# Nanobody designs against a Nocardiopsis DUF5348 domain-containing protein

Target, the DUF5348 domain-containing protein from Nocardiopsis (possibly one domain of it): MTGTLITKKSDIPASGRLGVWQGGEFSWYPHDAHEGYYYCQILGDGGDVVWRTTFDGRFLRELIMWKVERGLFRRRCEPLHTTQQVTRDR

Starting nanobody, numbered sequentially along the chain: QVQLVESGGGLVQPGGSLRLSCAASGFTFSNYPMNWYRQVPGQGLEWVTSIFSPDYTAYADSVKGRFTVSRDNPKSTVSLQMNSLKPEDTGVYYCMALDSETLLEEHWGQGTQVTVSS

The predicted pose of the binder on its target:
């Protein structure tokens, strides 16, 4: 079991991926040039990137918790893999 | 469609106060986390504060204790009370609504200028 169950903000790792209620995946990782910010993206059911942006890390953690508590994100957070498509731009 | 219109910006002396408002239309306002960002001259966008519900707010460290975000769901408005303003608070302040169910869209206003100058 490689994932982490998110029950509180401190469970949220610096990078990861979560299932989205309607299918697809939300993922995030640290920005390479903007300290404290994170690249974030949603992949749809077919694996296409359907949305991408950058968020401040404190906002991102609050957003993740808010979505998890409402059942919009799954609680199981899996690590990023080197083979996953990771979007770097907005 | 979705529209966000910021107002309340202006020129103020250090130590002064301003209250920004963001009027929203075109979506079910109460379902959306609302956000304030600012663009400081020569820098990228900076997250300032978010409000998920009247009791669920978050602030950047640089504004904590000085800024207060609030929302009025029946009126579809979010407000930012800015106290003890500093020159480093100068920038264009943007209201942003995030689609709470899909995260498929960010909706941004046009911004309102805040200038803190002695």
């Amino acid at each position: 079991m490689t994932g982490t169950l998110i029950t509180k903000k401190s469970d949220i790792p610096a990078s990861g991926r979560l299932g989205v209620w309607q299918g697809g995946e939300f993922s995030w990782y640290p920005h390479d040039a903007h300290e404290g910010y994170y690249y974030c993206q949603i992949l749809g059911d077919g694996g296409d990137v359907v949305w991408r942006t950058t968020f401040d890390g404190r906002f991102l953690r609050e957003l993740i918790m808010w979505k998890v508590e409402r059942g919009l994100f799954r609680r199981r957070c899996e690590p990023l893999h080197t083979t996953q498509q990771v979007t770097r731009d907005r | 469609q979705v529209q966000l219109v910021e107002s309340g910006g202006g020129l103020v002396q250090p130590g002064g106060s301003l209250r920004l408002s963001c009027a929203a239309s075109g979506f079910t306002f109460s379902n959306y986390p609302m956000n304030w960002y600012r663009q400081v001259p020569g820098q990228g966008l900076e997250w300032v504060t978010s409000i998920f519900s009247p009791d669920y707010t978050a602030y950047a460290d640089s504004v904590k204790g000085r800024f207060t975000v609030s929302r009025d769901n029946p009126k579809s408005t979010v407000s930012l009370q800015m106290n003890s303003l500093k020159p480093e608070d100068t920038g264009v302040y943007y209201c942003m609504a995030l689609d709470s169910e899909t995260l498929l869209e960010e909706h941004w206003g046009q911004g309102t200028q805040v200038t803190v100058s002695s």

All structures and binding outcomes described here were computed by prediction, and none was measured.

Design 1. A58G, in CDR2, was predicted to bind worse than the starting nanobody, which served as the first reference. Neither could be placed on the target with confidence, so no contact explained the cost of removing the methyl group.

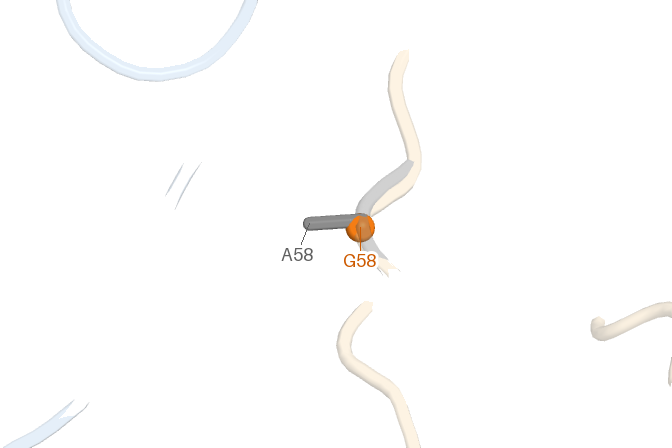
A58G, with the old binder laid onto the new pose and no target residue close enough to draw; close-ups show old side chains in gray, new ones in orange and target residues in blue. Here and below, any dashes link polar atoms that lie close in one sampled model; a bond that most other predictions lack is treated as absent in the text.

Design 2. E101I+L103E+E106I, all in CDR3, came out about level with the reference in the prediction. Rearranging the loop's acidic and hydrophobic side chains still gave no reliable binding mode, and the starting sequence was kept.

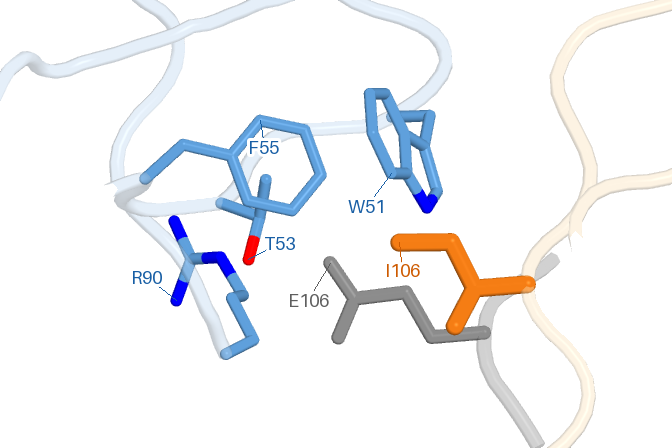
E106I with target W51, T53, F55 and R90.

Design 3. P54D+L104P+E106Q, spanning CDR2 and CDR3, was a far better predicted binder and became the reference. A defined interface appeared. On the target's helical surface, binder D54 formed a salt bridge with R70 and both packed against and hydrogen-bonded to W66. Along the target's strands, binder P104 lay against W51 and made a backbone hydrogen bond to it, while binder Q106 hydrogen-bonded to T53 and the backbone of T54 and rested on F55. A carboxylate suits an arginine, and an amide can both donate and accept hydrogen bonds, but the gain could not be assigned to one mutation.

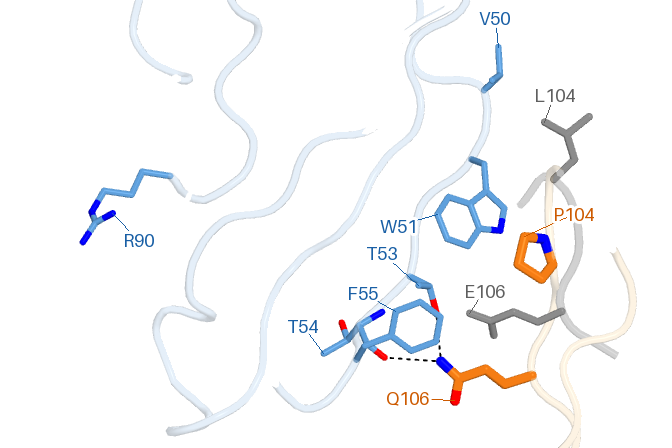
E106Q and L104P with target V50, W51, T53, T54, F55 and R90.

Design 4. S100A, in CDR3, came out behind the reference in the prediction. Serine had made no lasting contact, whereas alanine packed against target W66 and formed a backbone hydrogen bond to target K67. Binder L98 also reached target L63, and binder P104 reached target I42. These added contacts did not explain the decline.

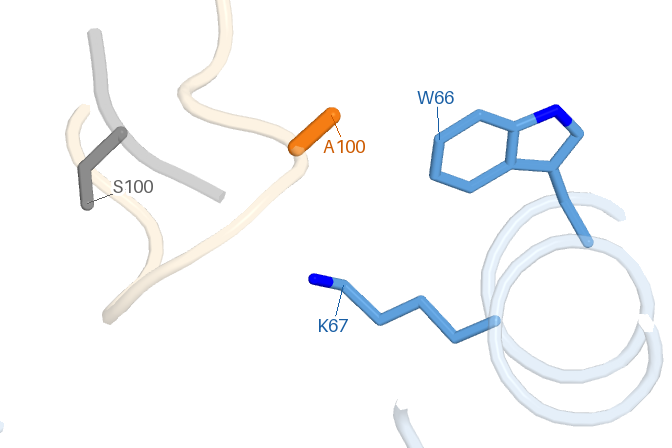
S100A with target W66 and K67, the old binder laid onto the new pose.

Design 5. S53T+S100A, in CDR2 and CDR3, was predicted to bind much worse than the reference. A100 made the same contacts as in design 4, and threonine, like serine, only grazed target W66. Framework Y37 lost its packing against target D56, and binder Q106 lost its hydrogen bond to the target T54 backbone. The larger drop than with S100A alone suggested that a branched side chain at 53 added a cost.

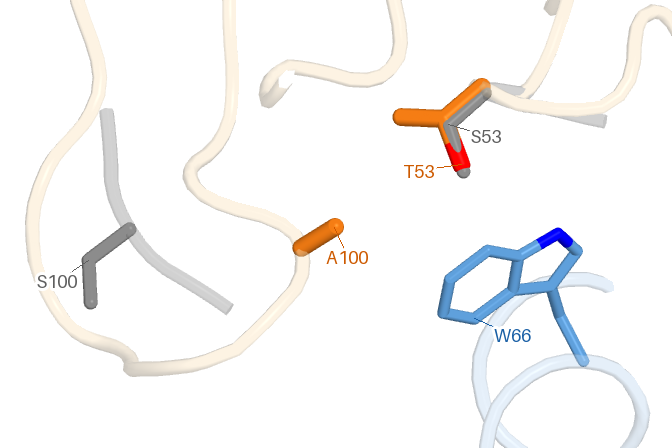
S100A and S53T with target W66, the old binder laid onto the new pose.

Design 6. L103I+Q106Y, both in CDR3, was a far poorer predicted binder and had no dependable pose. In the reference, L103 lay against target W51 and Q106 engaged target T53, T54 and F55. A bulky tyrosine probably could not reproduce the amide's hydrogen bonds, though the change in shape at 103 may also have mattered.

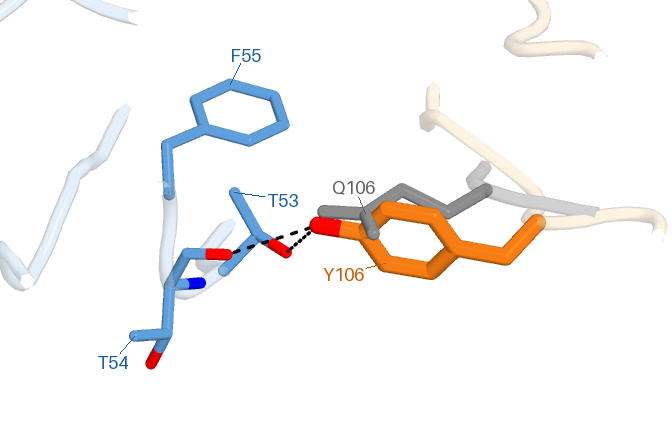
Q106Y with target T53, T54 and F55.

Design 7. P33I+S100A, in CDR1 and CDR3, came out ahead in the prediction and became the reference. Proline had made no steady contact, but isoleucine packed against target F59, a natural partner for an aliphatic side chain. A100 again met target W66 and K67. Since S100A alone had fallen behind, the comparison pointed to P33I as the helpful mutation, at least alongside A100.

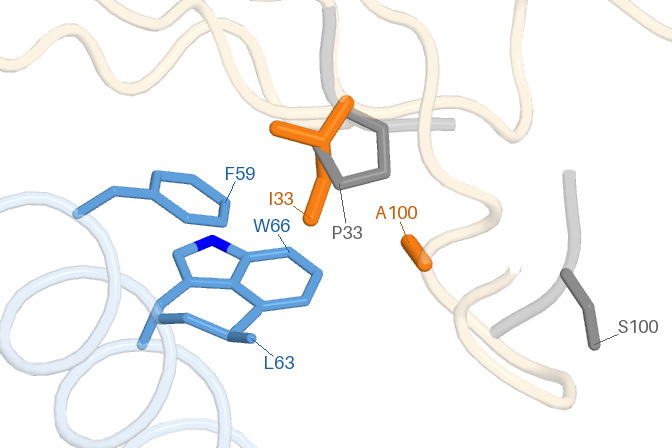
S100A and P33I with target F59, L63 and W66, the old binder laid onto the new pose.

Design 8. N35E+D54G+Y56P, in CDR1 and CDR2, was predicted to bind far worse, and its placement became uncertain. In the reference, N35 touched target F59, D54 engaged target W66 and R70, and Y56 hydrogen-bonded to target E62 while packing on W66. Glycine and proline lack the groups for those polar bonds, and glutamate would bring a charge near a phenyl ring. Any of these could have contributed.

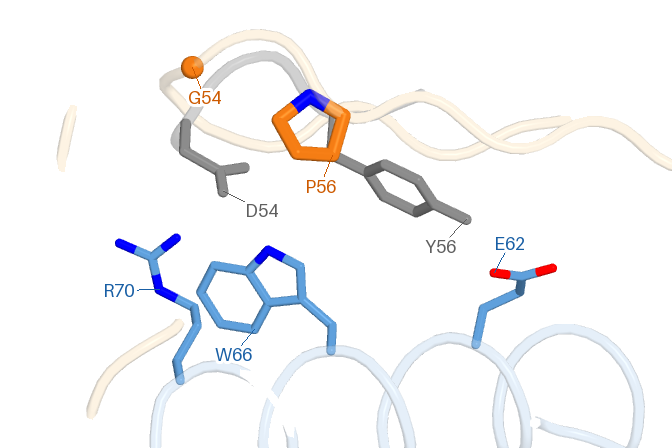
Y56P and D54G with target E62, W66 and R70, the variant laid onto the earlier design's pose.

Design 9. D54P+Y56I, both in CDR2, came out far behind in the prediction. No reliable pose remained, even with binder N35 intact. Restoring the original proline removed the charge facing target R70, and isoleucine offered neither a hydroxyl for target E62 nor a ring for target W66. The pair appeared important, although their separate shares were unresolved.

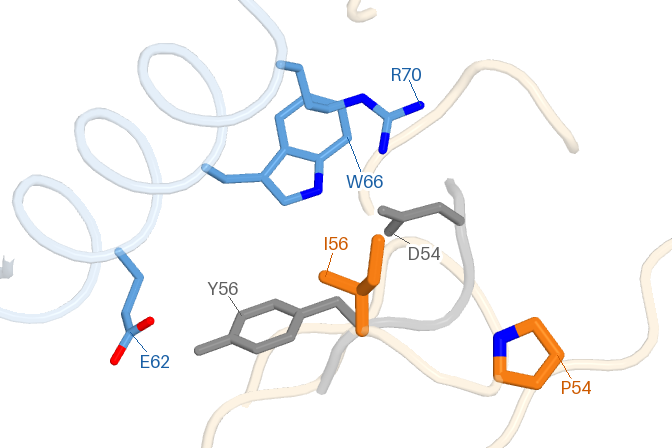
Y56I and D54P with target E62, W66 and R70, the variant laid onto the earlier design's pose.

Design 10. P104V, in CDR3, was a better predicted binder and became the reference. Proline had packed against target I42 and W51, and valine kept only W51. Its neighbors gained contacts: binder E101 made a backbone hydrogen bond to target K67, and binder L103 packed against target F26 and L63. Releasing proline's backbone constraint may have let the loop settle more closely.

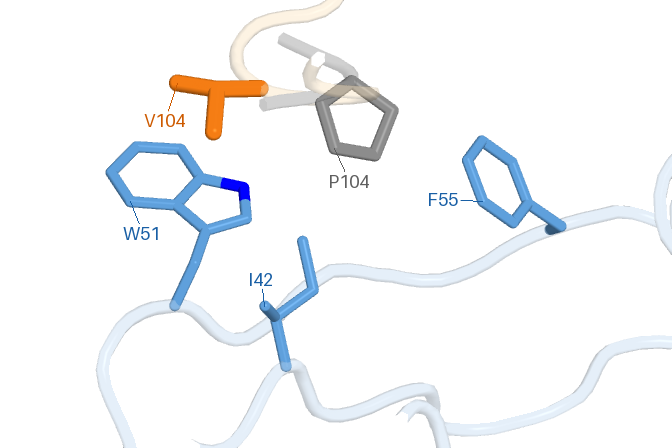
P104V with target I42, W51 and F55.

Design 11. F52Y+L103W, in CDR2 and CDR3, was predicted to bind worse. Tryptophan kept leucine's contacts with target F26, L63 and K67, added W51, F55 and F73, and made a backbone hydrogen bond to W51. Tyrosine kept phenylalanine's packing on target L63 and W66 but lost E62. Elsewhere, binder I33 and S50 left target F59 while binder N35 gained it, and the framework contacts rearranged. The extra bulk may have unsettled the fit, but neither mutation was tested alone.

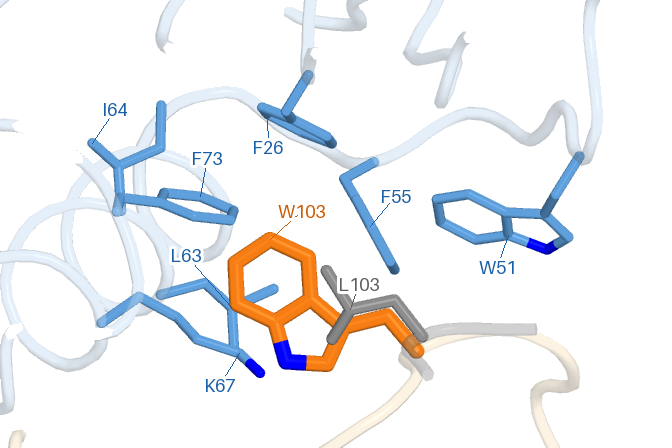
L103W with target F26, W51, F55, L63, I64, K67 and F73.

Design 12. D54E, in CDR2, was a poorer predicted binder. Glutamate kept the charge but held none of aspartate's contacts with target W66 and R70. Binder F52 gained target F59 as binder I33 lost it, and framework contacts changed too. The site appeared to need aspartate's shorter reach as well as its charge.

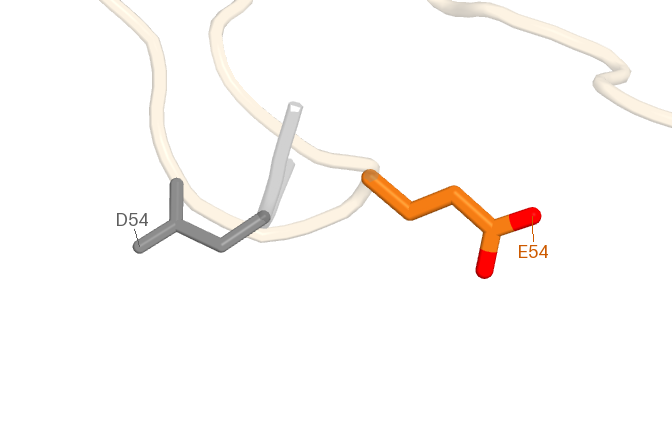
D54E, with the old binder laid onto the new pose and no target residue close enough to draw.

Design 13. F52L+D54N, both in CDR2, came out well behind in the prediction and could not be confidently placed. Leucine removed the ring that had lain across target E62, L63 and W66. Asparagine kept roughly aspartate's size but could not form the salt bridge with target R70. Either loss might have been responsible.

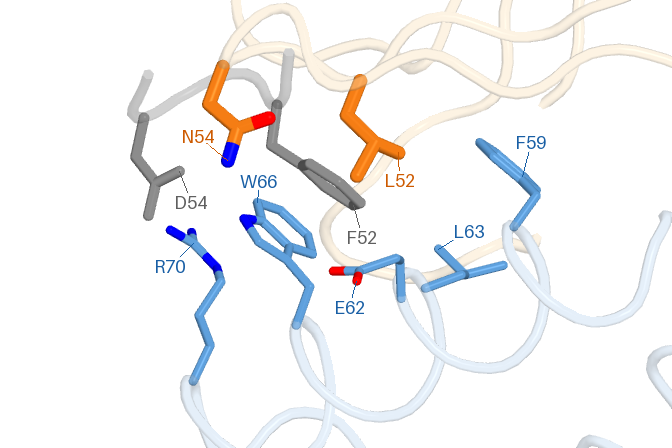
F52L and D54N with target F59, E62, L63, W66 and R70.

Design 14. I33A+N35R+D54L, in CDR1 and CDR2, was predicted to bind much worse, and the nanobody shifted on the target. A33 still touched target F59, but R35 lost asparagine's faint contact with it, and L54 held neither target W66 nor R70. Framework Y37 and W47 left target D56, and L45 lost its backbone hydrogen bond to the target's Y37. New contacts from binder N31, F52 and Y56 evidently did not compensate.

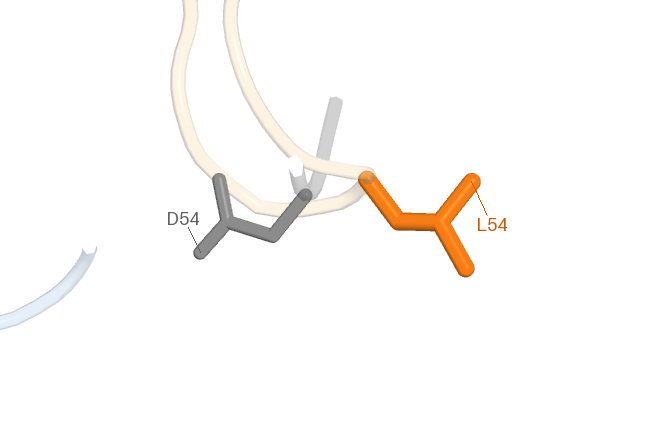
D54L, with the old binder laid onto the new pose and no target residue close enough to draw.

Design 15. F52L+D54R+V104I, in CDR2 and CDR3, was a much poorer predicted binder, also with a shifted pose. I104 packed on target W51 as valine had, and L52 kept target L63 and W66 while trading E62 for F59. R54 found no steady partner, and framework Y37, L45 and W47 each lost a contact. Repulsion between R54 and target R70 was a plausible cause, though not an isolated one.

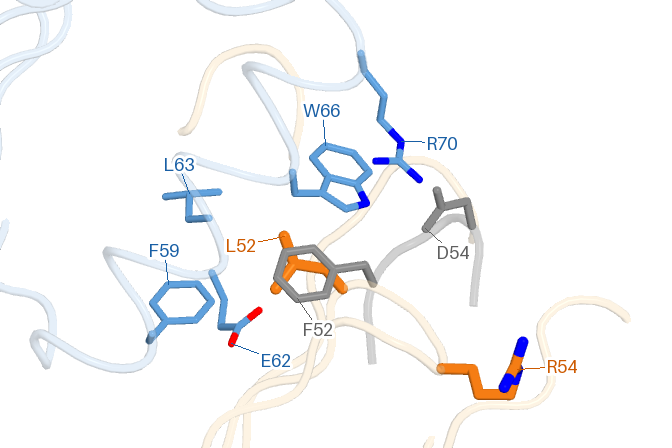
F52L and D54R with target F59, E62, L63, W66 and R70.

Design 16. F52V, in CDR2, came out far behind in the prediction, with no trustworthy pose. Valine was probably too short to span target E62, L63 and W66 as phenylalanine had. As a single mutation, it gave the clearest evidence that the interface relied on F52.

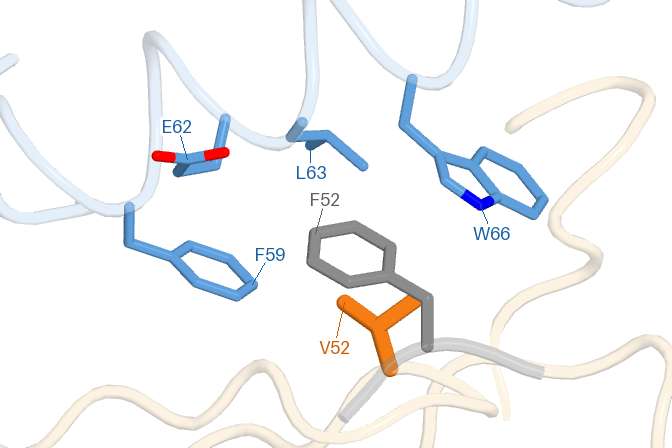
F52V with target F59, E62, L63 and W66.

Design 17. N35M+A58L, in CDR1 and CDR2, was predicted to bind worse. Methionine packed on target F59, which asparagine had only brushed, and leucine added F59 to alanine's contact with target E62. However, framework Y37 lost target D56, L45 lost its bond to the target's Y37, and W47 lost target R58 while gaining a backbone hydrogen bond to the target's Y37. Crowding around F59 may have displaced the framework.

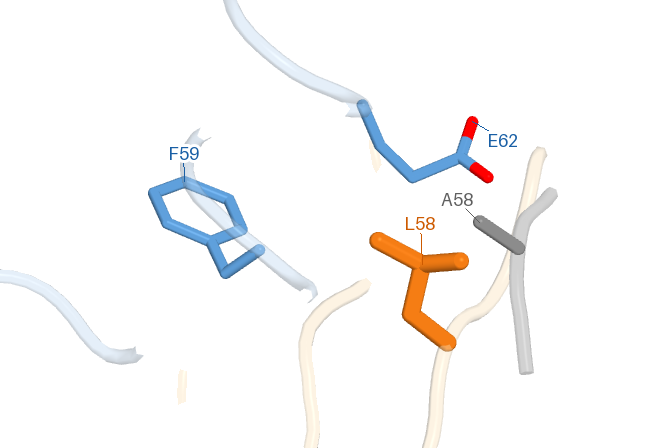
A58L with target F59 and E62.

Design 18. N35L, in CDR1, was a far poorer predicted binder and lost the defined pose. Asparagine's marginal contact with target F59 did not explain so large an effect. Its small polar side chain may instead have supported the nanobody's own structure, consistent with the setbacks in designs carrying glutamate, arginine or methionine there.

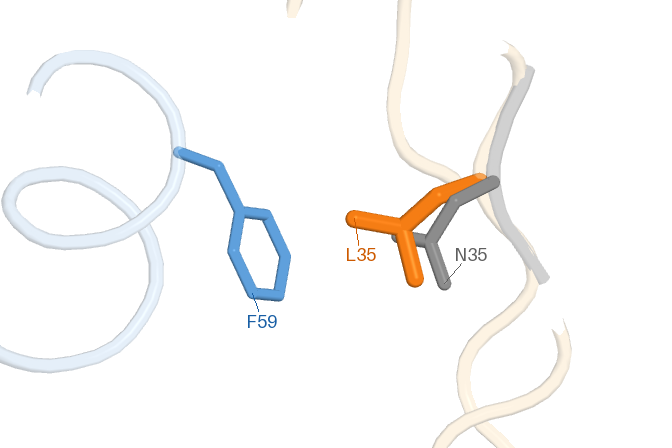
N35L with target F59, the variant laid onto the earlier design's pose.

Design 10 was the best overall, a far better predicted binder than the start, with a confidently modelled interface. It carried P33I+P54D+S100A+L104V+E106Q.

Final nanobody: QVQLVESGGGLVQPGGSLRLSCAASGFTFSNYIMNWYRQVPGQGLEWVTSIFSDDYTAYADSVKGRFTVSRDNPKSTVSLQMNSLKPEDTGVYYCMALDAETLVEQHWGQGTQVTVSS

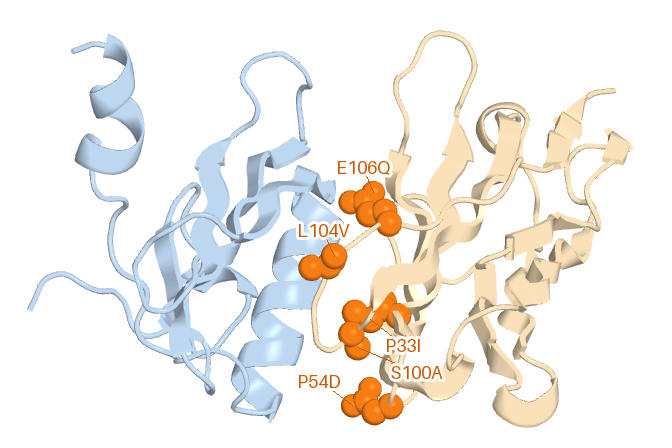
The final complex, with the target in pale blue, the binder in pale orange and side chains that differ from the start as orange spheres.

The predictions favored a binder that covered both the helical surface and the strands of this target. On the helical side, they favored aspartate at binder position 54 for target R70 and W66, phenylalanine at 52 across target E62, L63 and W66, and isoleucine at 33 against target F59. Tyrosine at 56 bridged target E62 and W66, though it was never mutated alone. Framework W47 lay over target D56, R58 and F59, with framework Y37 and L45 making contacts that poorer designs often lost.

In CDR3, the favored arrangement placed valine at 104 against target W51, leucine at 103 against target F26, L63 and K67, and glutamine's amide at 106 beside target T53, T54 and F55. Binder L98 packed on target F55 and F59, while the backbones of A100 and E101 bonded to target K67.

The predictions argued against replacing binder D54, even with glutamate, shrinking F52, or changing N35 despite its slight contact. Designs with added bulk at binder positions 53, 58, 103 or 106 also fell behind, although each carried another mutation. Extra contacts alone did not reliably improve predicted binding.